# Substitutions in an antibody Fv against ribosomal protein mL49

The target is large ribosomal subunit protein mL49 from Agaricomycetes, possibly a single domain of it.

Target sequence: MRPRGLLKNARALTTSSVAASSSAPLQLAYDVPRNSNGSLPVYTDIRNGGTRHLTLIRNVEGNATRLADDIQQTLFPADSSEAARLKIRVHQNRHLILSGGRWKHSVVEWLSTKGF

Starting Fv: VH: QVQLVQSGAEVKKPGSSVKVSCKASGGTASSFLVSWVRQAPGQGLEWMGWISRSEGETNYAQKFQGRVIITADESSNTAYMELNSLKSEDTAVYYCAKMEPLKSSGSEVSYTIVLIIWGQGTMVTVSS VL: DIVLTQTPLSLPVSLGDQASISCRSSQSLLDSDGDTDLHWYLQKPGQSPKLLIYKVSNRLSGVPDRFSGSGSGTDFTLKISRVEAEDLGVYFCSQLDNDPRTTFGAGTKLELK

Computed backbone of the complex, before any changes:
């Protein structure tokens, strides 16, 4: 069964997103709580004097491996050049480290479509 | 299960070109992250390049830059490798292989792209 | 470009022997995010290459546990604890960089004495 995701803003009828966990998705084994500023916890970390870009998803709750699986399978079309370059590593079952490109915008958009 | 079926063996003269096809069929069709690898008789594996279907983006090994053209046809689920200005040293079996992400296990999980599904190979013989 | 150097190029064995194959990289394969994309393939006579081990030590499903991979940085090893007839063929190490581009070692032929 494919989850339909959270029904965004059905009860709010405003432009603001209601927190995704207000009606927790029955099929997601993970949660990605927003940081203290209200933003998704997605950060860029630049290494090797600017030549290596990491995208970090921090403080994942629940099954971080399932989040990595879902991103690997659905962030980009499987036959895209982005899919060829995307690398994901799960750190301490709490953080995802993505490399191979500049993925922050794509990751934030992807998380938003899942209701986070 | 995806299978890669390649075109048949070819005999070519020096200076000509060859175009080898690689058709994906079965299973979840349509993925064209495909690498081409060749193997001269009695020799090792030599990576030639890859193509993404959705953008047509290619990445070629430096040795083949300027002589190899890798293309894909979305409507037929087929990738092609064309090698120009053939020389006797180009006599080899040419393989296509589908690039697939695999998940590792252990204390920290990660993904890597590997060549797990290979075509049967196409022998190209370049002789005078 | 990264060069992978395999030793030995030919490894004669008797069935039941332990076999050990070395792959050395011209530069470290440890990525800045802690990852190492070093893989091992087996090509049996008349067949296409088949993946055995990926990311240094991960056996592909169906690969017997007599195969083990190890190593870090520039030095990597494939071991077979007891060689069986189905293990004969040519073993290749490979690495994947960030483009991604693939490099293969020259191969090690595992053959009967």
């Amino acid at each position: 069964m494919r989850p339909r995701g959270l029904l965004k803003n059905a009860r709010a009828l405003t432009t603001s997103s209601v927190a995704a966990s207000s009606s927790a998705p029955l099929q997601l084994a993970y949660d990605v709580p927003r940081n203290s500023n209200g933003s998704l916890p997605v950060y860029t970390d630049i290494r090797n004097g600017g030549t290596r870009h990491l995208t970090l998803i921090r403080n994942v709750e629940g099954n971080a491996t399932r989040l990595a699986d879902d991103i690997q399978q659905t962030l980009f079309p499987a036959d895209s050049s982005e899919a060829a370059r995307l690398k994901i590593r799960v750190h301490q079952n709490r953080h995802l480290i993505l490399s191979g490109g500049r993925w922050k915008h794509s990751v934030v958009e992807w998380l938003s479509t899942k209701g986070f | 299960q995806v299978q890669l079926v390649q075109s048949g063996a070819e005999v070519k003269k020096p200076g000509s070109s060859v175009k080898v096809s690689c058709k994906a069929s079965g299973g979840t069709a349509s993925s064209f992250l495909v690498s081409w690898v060749r193997q001269a008789p009695g020799q090792g594996l030599e990576w030639m390049g890859w193509i993404s279907r959705s953008e047509g983006e290619t990445n070629y090994a430096q040795k083949f830059q300027g002589r190899v053209i890798i293309t894909a046809d979305e409507s037929s689920n087929t990738a092609y490798m064309e090698l120009n200005s053939l020389k006797s040293e180009d006599t080899a079996v040419y393989y296509c292989a589908k690039m697939e992400p695999l998940k590792s296990s252990g204390s920290e999980v990660s993904y890597t792209i590997v060549l797990i599904i290979w075509g049967q190979g196409t022998m190209v013989t370049v002789s005078s | 470009d990264i060069v992978l150097t395999q030793t030995p190029l030919s490894l004669p064995v008797s069935l039941g022997d332990q076999a050990s194959i070395s792959c050395r990289s011209s530069q470290s394969l440890l990525d800045s995010d802690g990852d190492t994309d070093l893989h091992w393939y087996l090509q049996k006579p008349g067949q296409s290459p088949k993946l055995l081990i990926y990311k240094v030590s991960n056996r592909l499903s169906g690969v017997p546990d007599r195969f083990s991979g190890s190593g870090s940085g520039t030095d990597f090893t494939l071991k077979i604890s007891r060689v069986e007839a189905e293990d004969l063929g040519v073993y290749f190490c490979s690495q994947l960089d960030n483009d991604p581009r693939t490099t293969f070692g020259a191969g090690t032929k595992l053959e009967l004495k």

Binder residues are labelled HC (heavy chain) or LC (light chain) and numbered sequentially along each chain. All structures and binding outcomes here are computed, not measured.

HC CDR-H1 and CDR-H2 cover target A78 to R85, a loop and short helix. CDR-H3 reaches the target helix bearing D69 and Q72 and pairs with the backbone of target strand residues I88 and V90. LC CDR-L1 and CDR-L3 face basic target residues R52, R85, K87 and R89.

## Candidate 1: HC F32->L, S52->E, R53->Y and E57->K

HC F32 grazes target D79, and HC S52 rests against target S80 and S81. HC R53 and E57 form salt bridges with target D79 and R85, respectively. With these substitutions, predicted affinity falls sharply.

No reliable pose emerges. Placing a carboxylate near target D79 and a lysine near target R85 could cause repulsion, but no substitution is isolated.

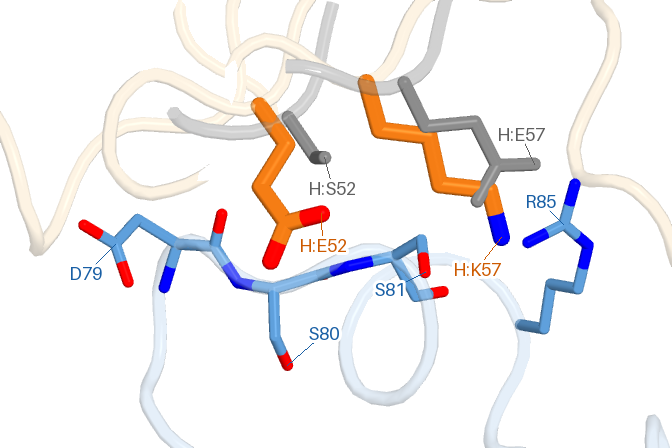
HC S52->E and E57->K are overlaid on the earlier pose near target D79, S80, S81 and R85, with old side chains gray, new ones orange and target residues blue. The close-ups each come from a single predicted structure, whose polar contacts are dashed; only those that persist from model to model count as bonds in the text.

## Candidate 2: HC L33->I, E55->D and E57->G, with LC D35->F

In CDR-H1, HC L33 contacts target A78, D79, A83 and A84. HC E55 and E57 hydrogen-bond to target S81, while LC D35 only brushes target K87. Predicted binding is roughly preserved, and the starting design remains the running best.

HC I33 loses target A78, HC D55 keeps its bonds to target S81, and HC G57 gives up the salt bridge. LC F35 lies against target K87, I88 and R89. Gains and losses may cancel.

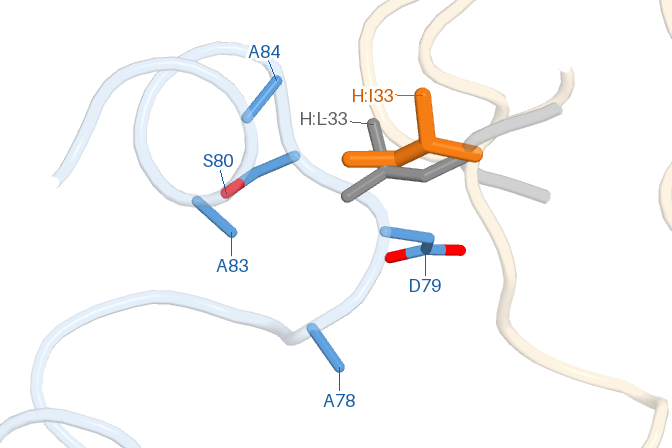
HC L33->I is shown with target A78, D79, A83 and A84.

## Candidate 3: HC E55->D and I113->L, with LC D99->S and P100->E

HC E55 bonds to target S81, and HC I113 skims target A83 and A84. In CDR-L3, LC D99 makes a backbone hydrogen bond with target R85, and LC P100 sits against target A84. The modelled interface is plausibly much less stable.

The pose is too uncertain to interpret. HC D55 was accommodated in candidate 2, which points toward the other substitutions.

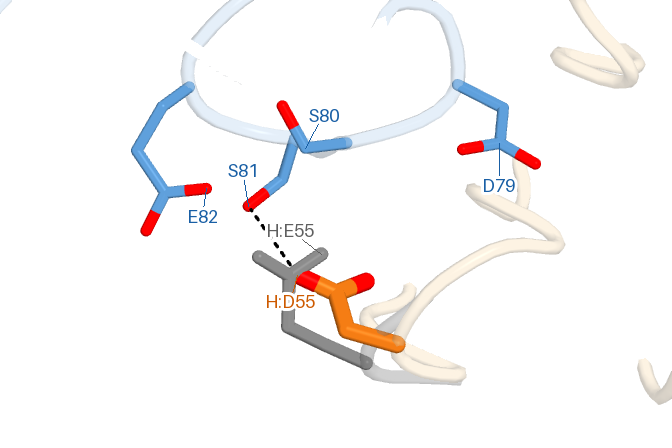
HC E55->D is shown beside target S80, S81 and E82.

## Candidate 4: HC S54->N

In CDR-H2, HC S54 hydrogen-bonds to the backbone of target D79 through both its backbone and its hydroxyl. Relative to the running best, the candidate is predicted to be an equivalent binder, and it is not kept.

HC N54 retains the backbone pairing and trades the hydroxyl bond for contact with target S80. The hydroxyl itself appears dispensable.

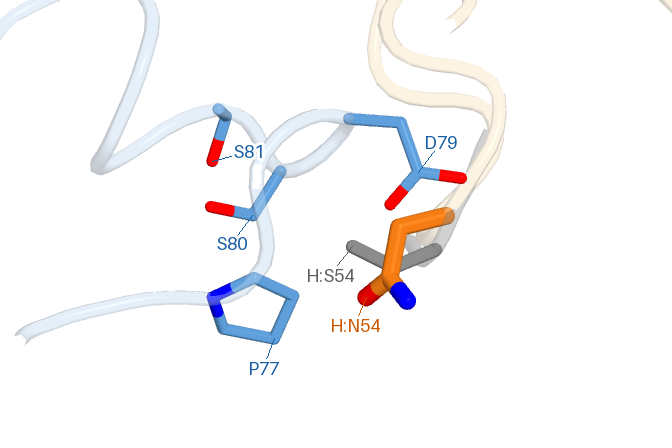
HC S54->N is shown with target D79, S80 and S81.

## Candidate 5: LC P100->F

LC P100 rests on target A84 in the short helix. The prediction: a far worse binder.

No dependable pose is found. Phenylalanine may be too bulky here, or CDR-L3 may need the backbone constraint of proline. Either would also fit LC P100->E in candidate 3.

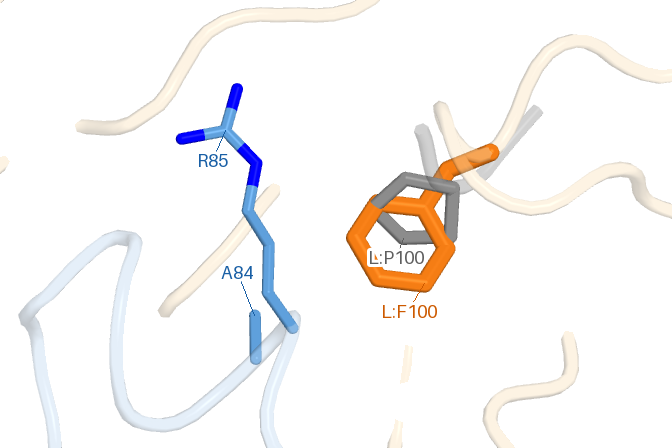
LC P100->F is shown next to target A84 and R85.

## Candidate 6: HC E55->D with LC N98->H

HC E55 contacts target S80 and bonds to target S81, close to the like charge of target E82. LC N98 hydrogen-bonds to target R52. Computed affinity shows an improvement, and this becomes the running best.

HC D55 keeps the target S81 bonds with a shorter side chain. LC H98 loses target R52 and only grazes target R85 and G100, while LC D33 gains a salt bridge with target K87. These contacts do not clearly explain the gain, and neither substitution is tested alone.

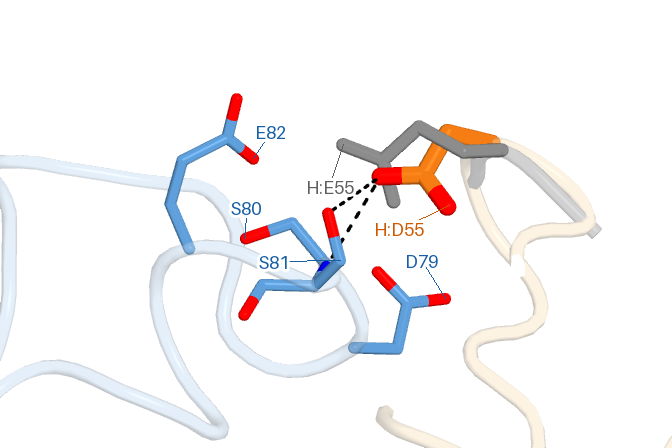
HC E55->D is shown with target D79, S80, S81 and E82.

## Candidate 7: HC E57->K and M99->E, with LC D35->F and H98->N

HC E57 pairs with target R85. The others make only slight contact: HC M99 with target A84, LC D35 with target K87 and R89, and LC H98 with target R85 and G100. Affinity will probably decrease steeply, according to the prediction.

No credible pose results. As in candidate 1, HC K57 may repel target R85, although a new charge near target A84 could also be costly.

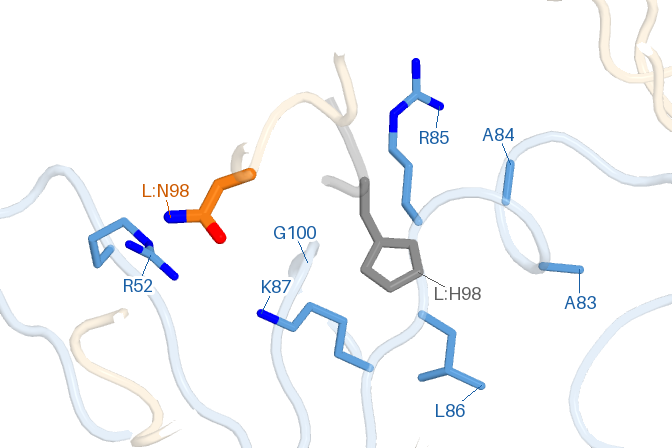
LC H98->N is overlaid on the earlier pose near target R52, R85, K87 and G100.

## Candidate 8: HC R53->K, D55->P, K103->T and Y111->F

HC R53 pairs with target D79, and HC D55 bonds to target S81. In CDR-H3, HC K103 forms a salt bridge with target D69, while HC Y111 hydrogen-bonds to it and lies along target A68 and Q72. Predicted binding is severely impaired.

The pose is unresolved. Removing the lysine charge and tyrosine hydroxyl likely strips target D69 of its partners, and proline may distort CDR-H2. These effects cannot be separated.

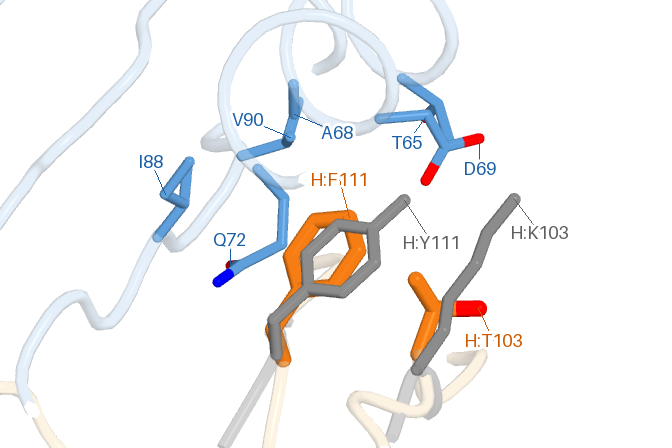
HC Y111->F and K103->T are shown with target A68, D69, Q72 and I88.

## Candidate 9: HC S52->Y and E57->Y

HC S52 fits against target S80 and S81, and HC E57 engages target S81 and R85. The computed interface is plausibly far less stable.

No pose can be trusted. Aromatic rings may crowd the target's serines, since the small HC G57 was tolerated in candidate 2.

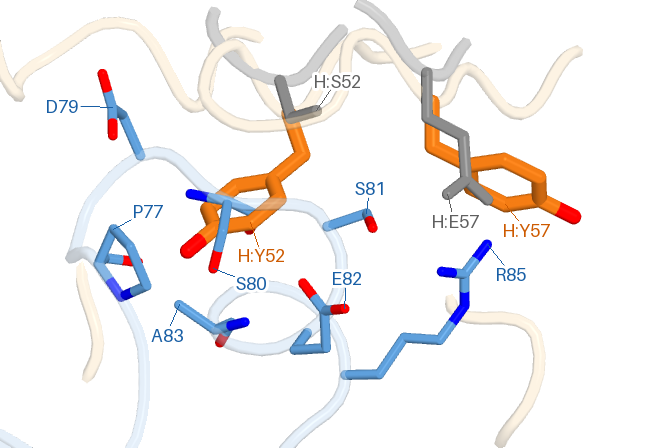
HC S52->Y and E57->Y are overlaid on the earlier pose near target S80, S81 and R85.

## Candidate 10: LC D99->W

In the running best, LC D99 has only marginal contact with target R85. Tryptophan is predicted to make the Fv a poorer binder.

LC W99 lies against target R85, but HC W50 loses its contact with that arginine. The new ring may simply compete with an existing one while removing a favorable negative charge.

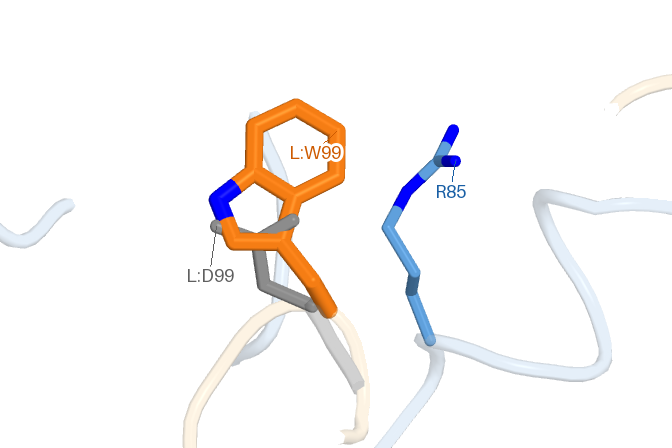
LC D99->W is shown with target R85.

## Candidate 11: HC S54->D and I113->V

HC S54 bonds to the backbone of target D79, and HC I113 packs against target A84. The expected result: a much worse binder.

The pose is unreliable. Neutral asparagine was tolerated at HC 54, so repulsion between aspartate and target D79 is plausible. Reduced packing from HC V113 may also contribute.

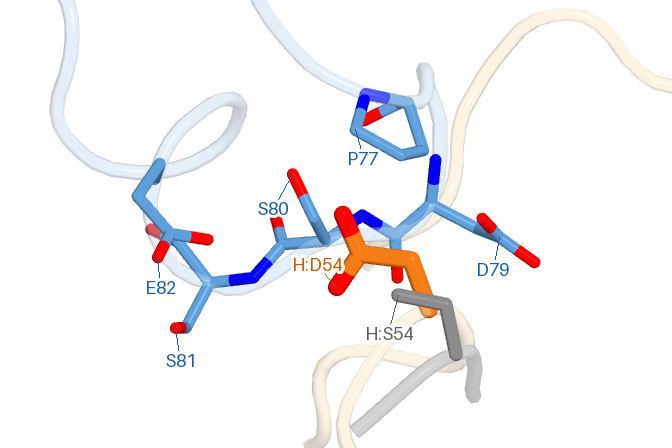
HC S54->D is overlaid on the earlier pose near target D79, S80 and E82.

## Candidate 12: LC D37->L

In CDR-L1, LC D37 forms a salt bridge with target K87. Predicted affinity shows no real departure from the running best, which is retained.

LC L37 packs against the same lysine. Nonpolar contact with its aliphatic chain apparently offsets the lost charge pair.

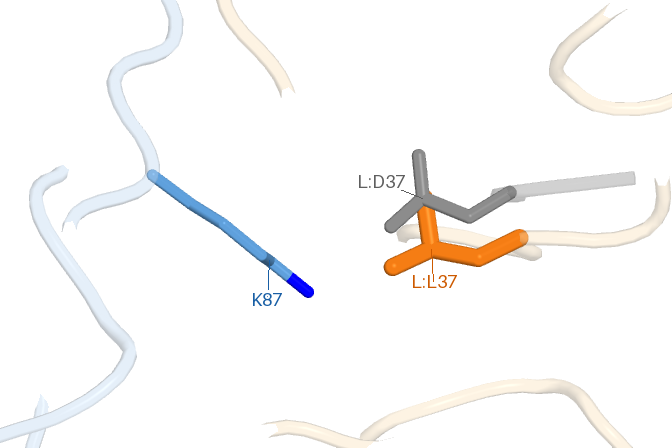
LC D37->L is shown with target K87.

## Candidate 13: LC D35->F

LC D35, also in CDR-L1, just reaches target K87 and R89. With phenylalanine, predicted affinity increases, and the candidate becomes the running best.

LC F35 covers target K87, I88 and R89, although LC D33 loses its salt bridge with target K87. The long side chains of this strand probably offer a good surface for an aromatic ring. Accompanying substitutions may have masked this benefit in candidates 2 and 7.

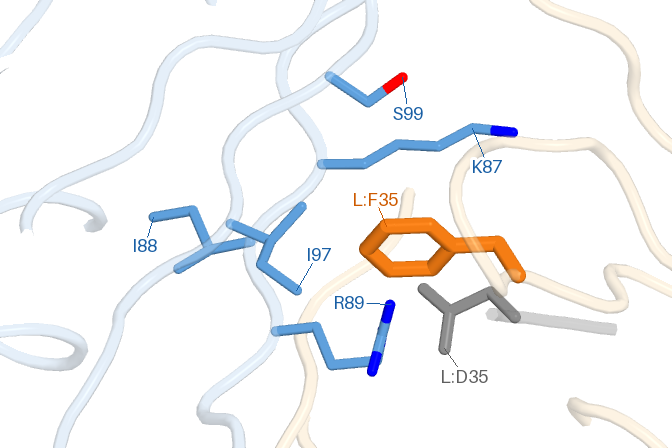
LC D35->F is shown against target K87, I88 and R89.

## Candidate 14: HC L33->I, E57->G and T112->S, with LC L96->N

HC L33 now contacts target D79 and A84, and HC E57 still engages target S81 and R85. HC T112 and LC L96 each brush target K87. Predicted binding is improved, and all of these substitutions are kept.

HC I33 adds target A83, HC S112 settles against target K87, and LC N96 remains peripheral. HC G57 forfeits its salt bridge, while HC D55 gains packing against target S80 and S81. A closer fit may outweigh the lost charge pair, but no single substitution can be credited.

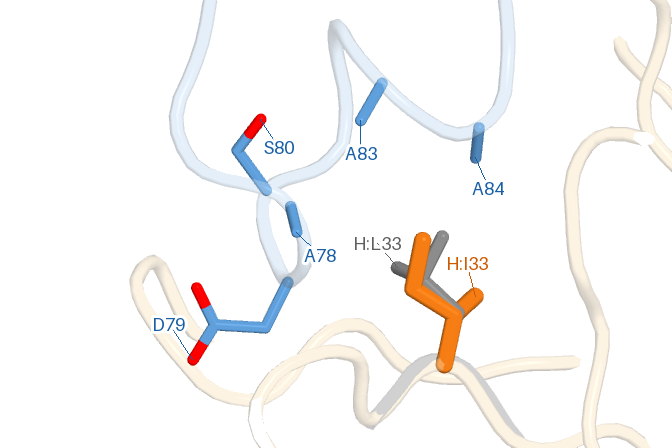
HC L33->I is shown with target D79, S80, A83 and A84.

## Final design

Candidate 14 is the overall best, with a confidently modelled interface and far better predicted binding than the start. It carries HC L33->I, E55->D, E57->G and T112->S, and LC D35->F, L96->N and N98->H.

Final sequence: VH: QVQLVQSGAEVKKPGSSVKVSCKASGGTASSFIVSWVRQAPGQGLEWMGWISRSDGGTNYAQKFQGRVIITADESSNTAYMELNSLKSEDTAVYYCAKMEPLKSSGSEVSYSIVLIIWGQGTMVTVSS VL: DIVLTQTPLSLPVSLGDQASISCRSSQSLLDSDGFTDLHWYLQKPGQSPKLLIYKVSNRLSGVPDRFSGSGSGTDFTLKISRVEAEDLGVYFCSQNDHDPRTTFGAGTKLELK

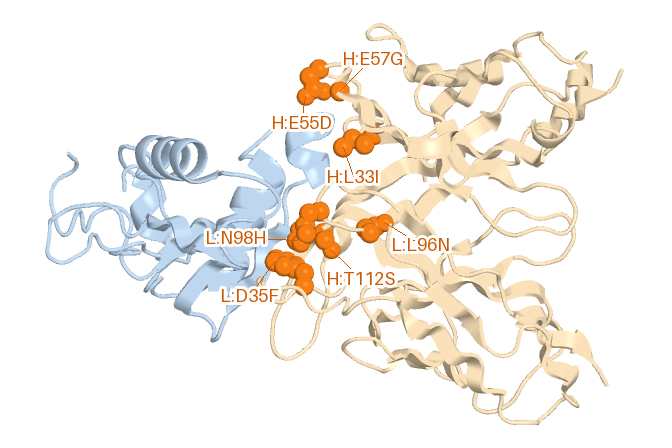
The whole final complex is shown with the target pale blue, the binder pale orange and substituted side chains as orange spheres.

## What the predictions favor

At target D79 to S81, the predictions favor basic HC R53, small HC S52, a neutral polar residue at HC 54 and a hydrogen-bond acceptor such as HC D55. Target A83 and A84 suit aliphatic HC I33, with HC I113 and W50 also against target A84. The best design keeps HC K103 and Y111 at target D69, HC E108 at target R89, and the CDR-H3 backbone pairing with target I88 and V90.

The clearest isolated gain is aromatic LC F35 over target K87 to R89. Not every salt bridge appears necessary, since LC 37 accepts leucine and HC 57 accepts glycine.

Single substitutions argue against phenylalanine in place of LC P100 and tryptophan at LC 99. Combined substitutions suggest, less certainly, avoiding large residues at HC 52, lysine or tyrosine at HC 57, negative charge at HC 54, and loss of the partners of target D69.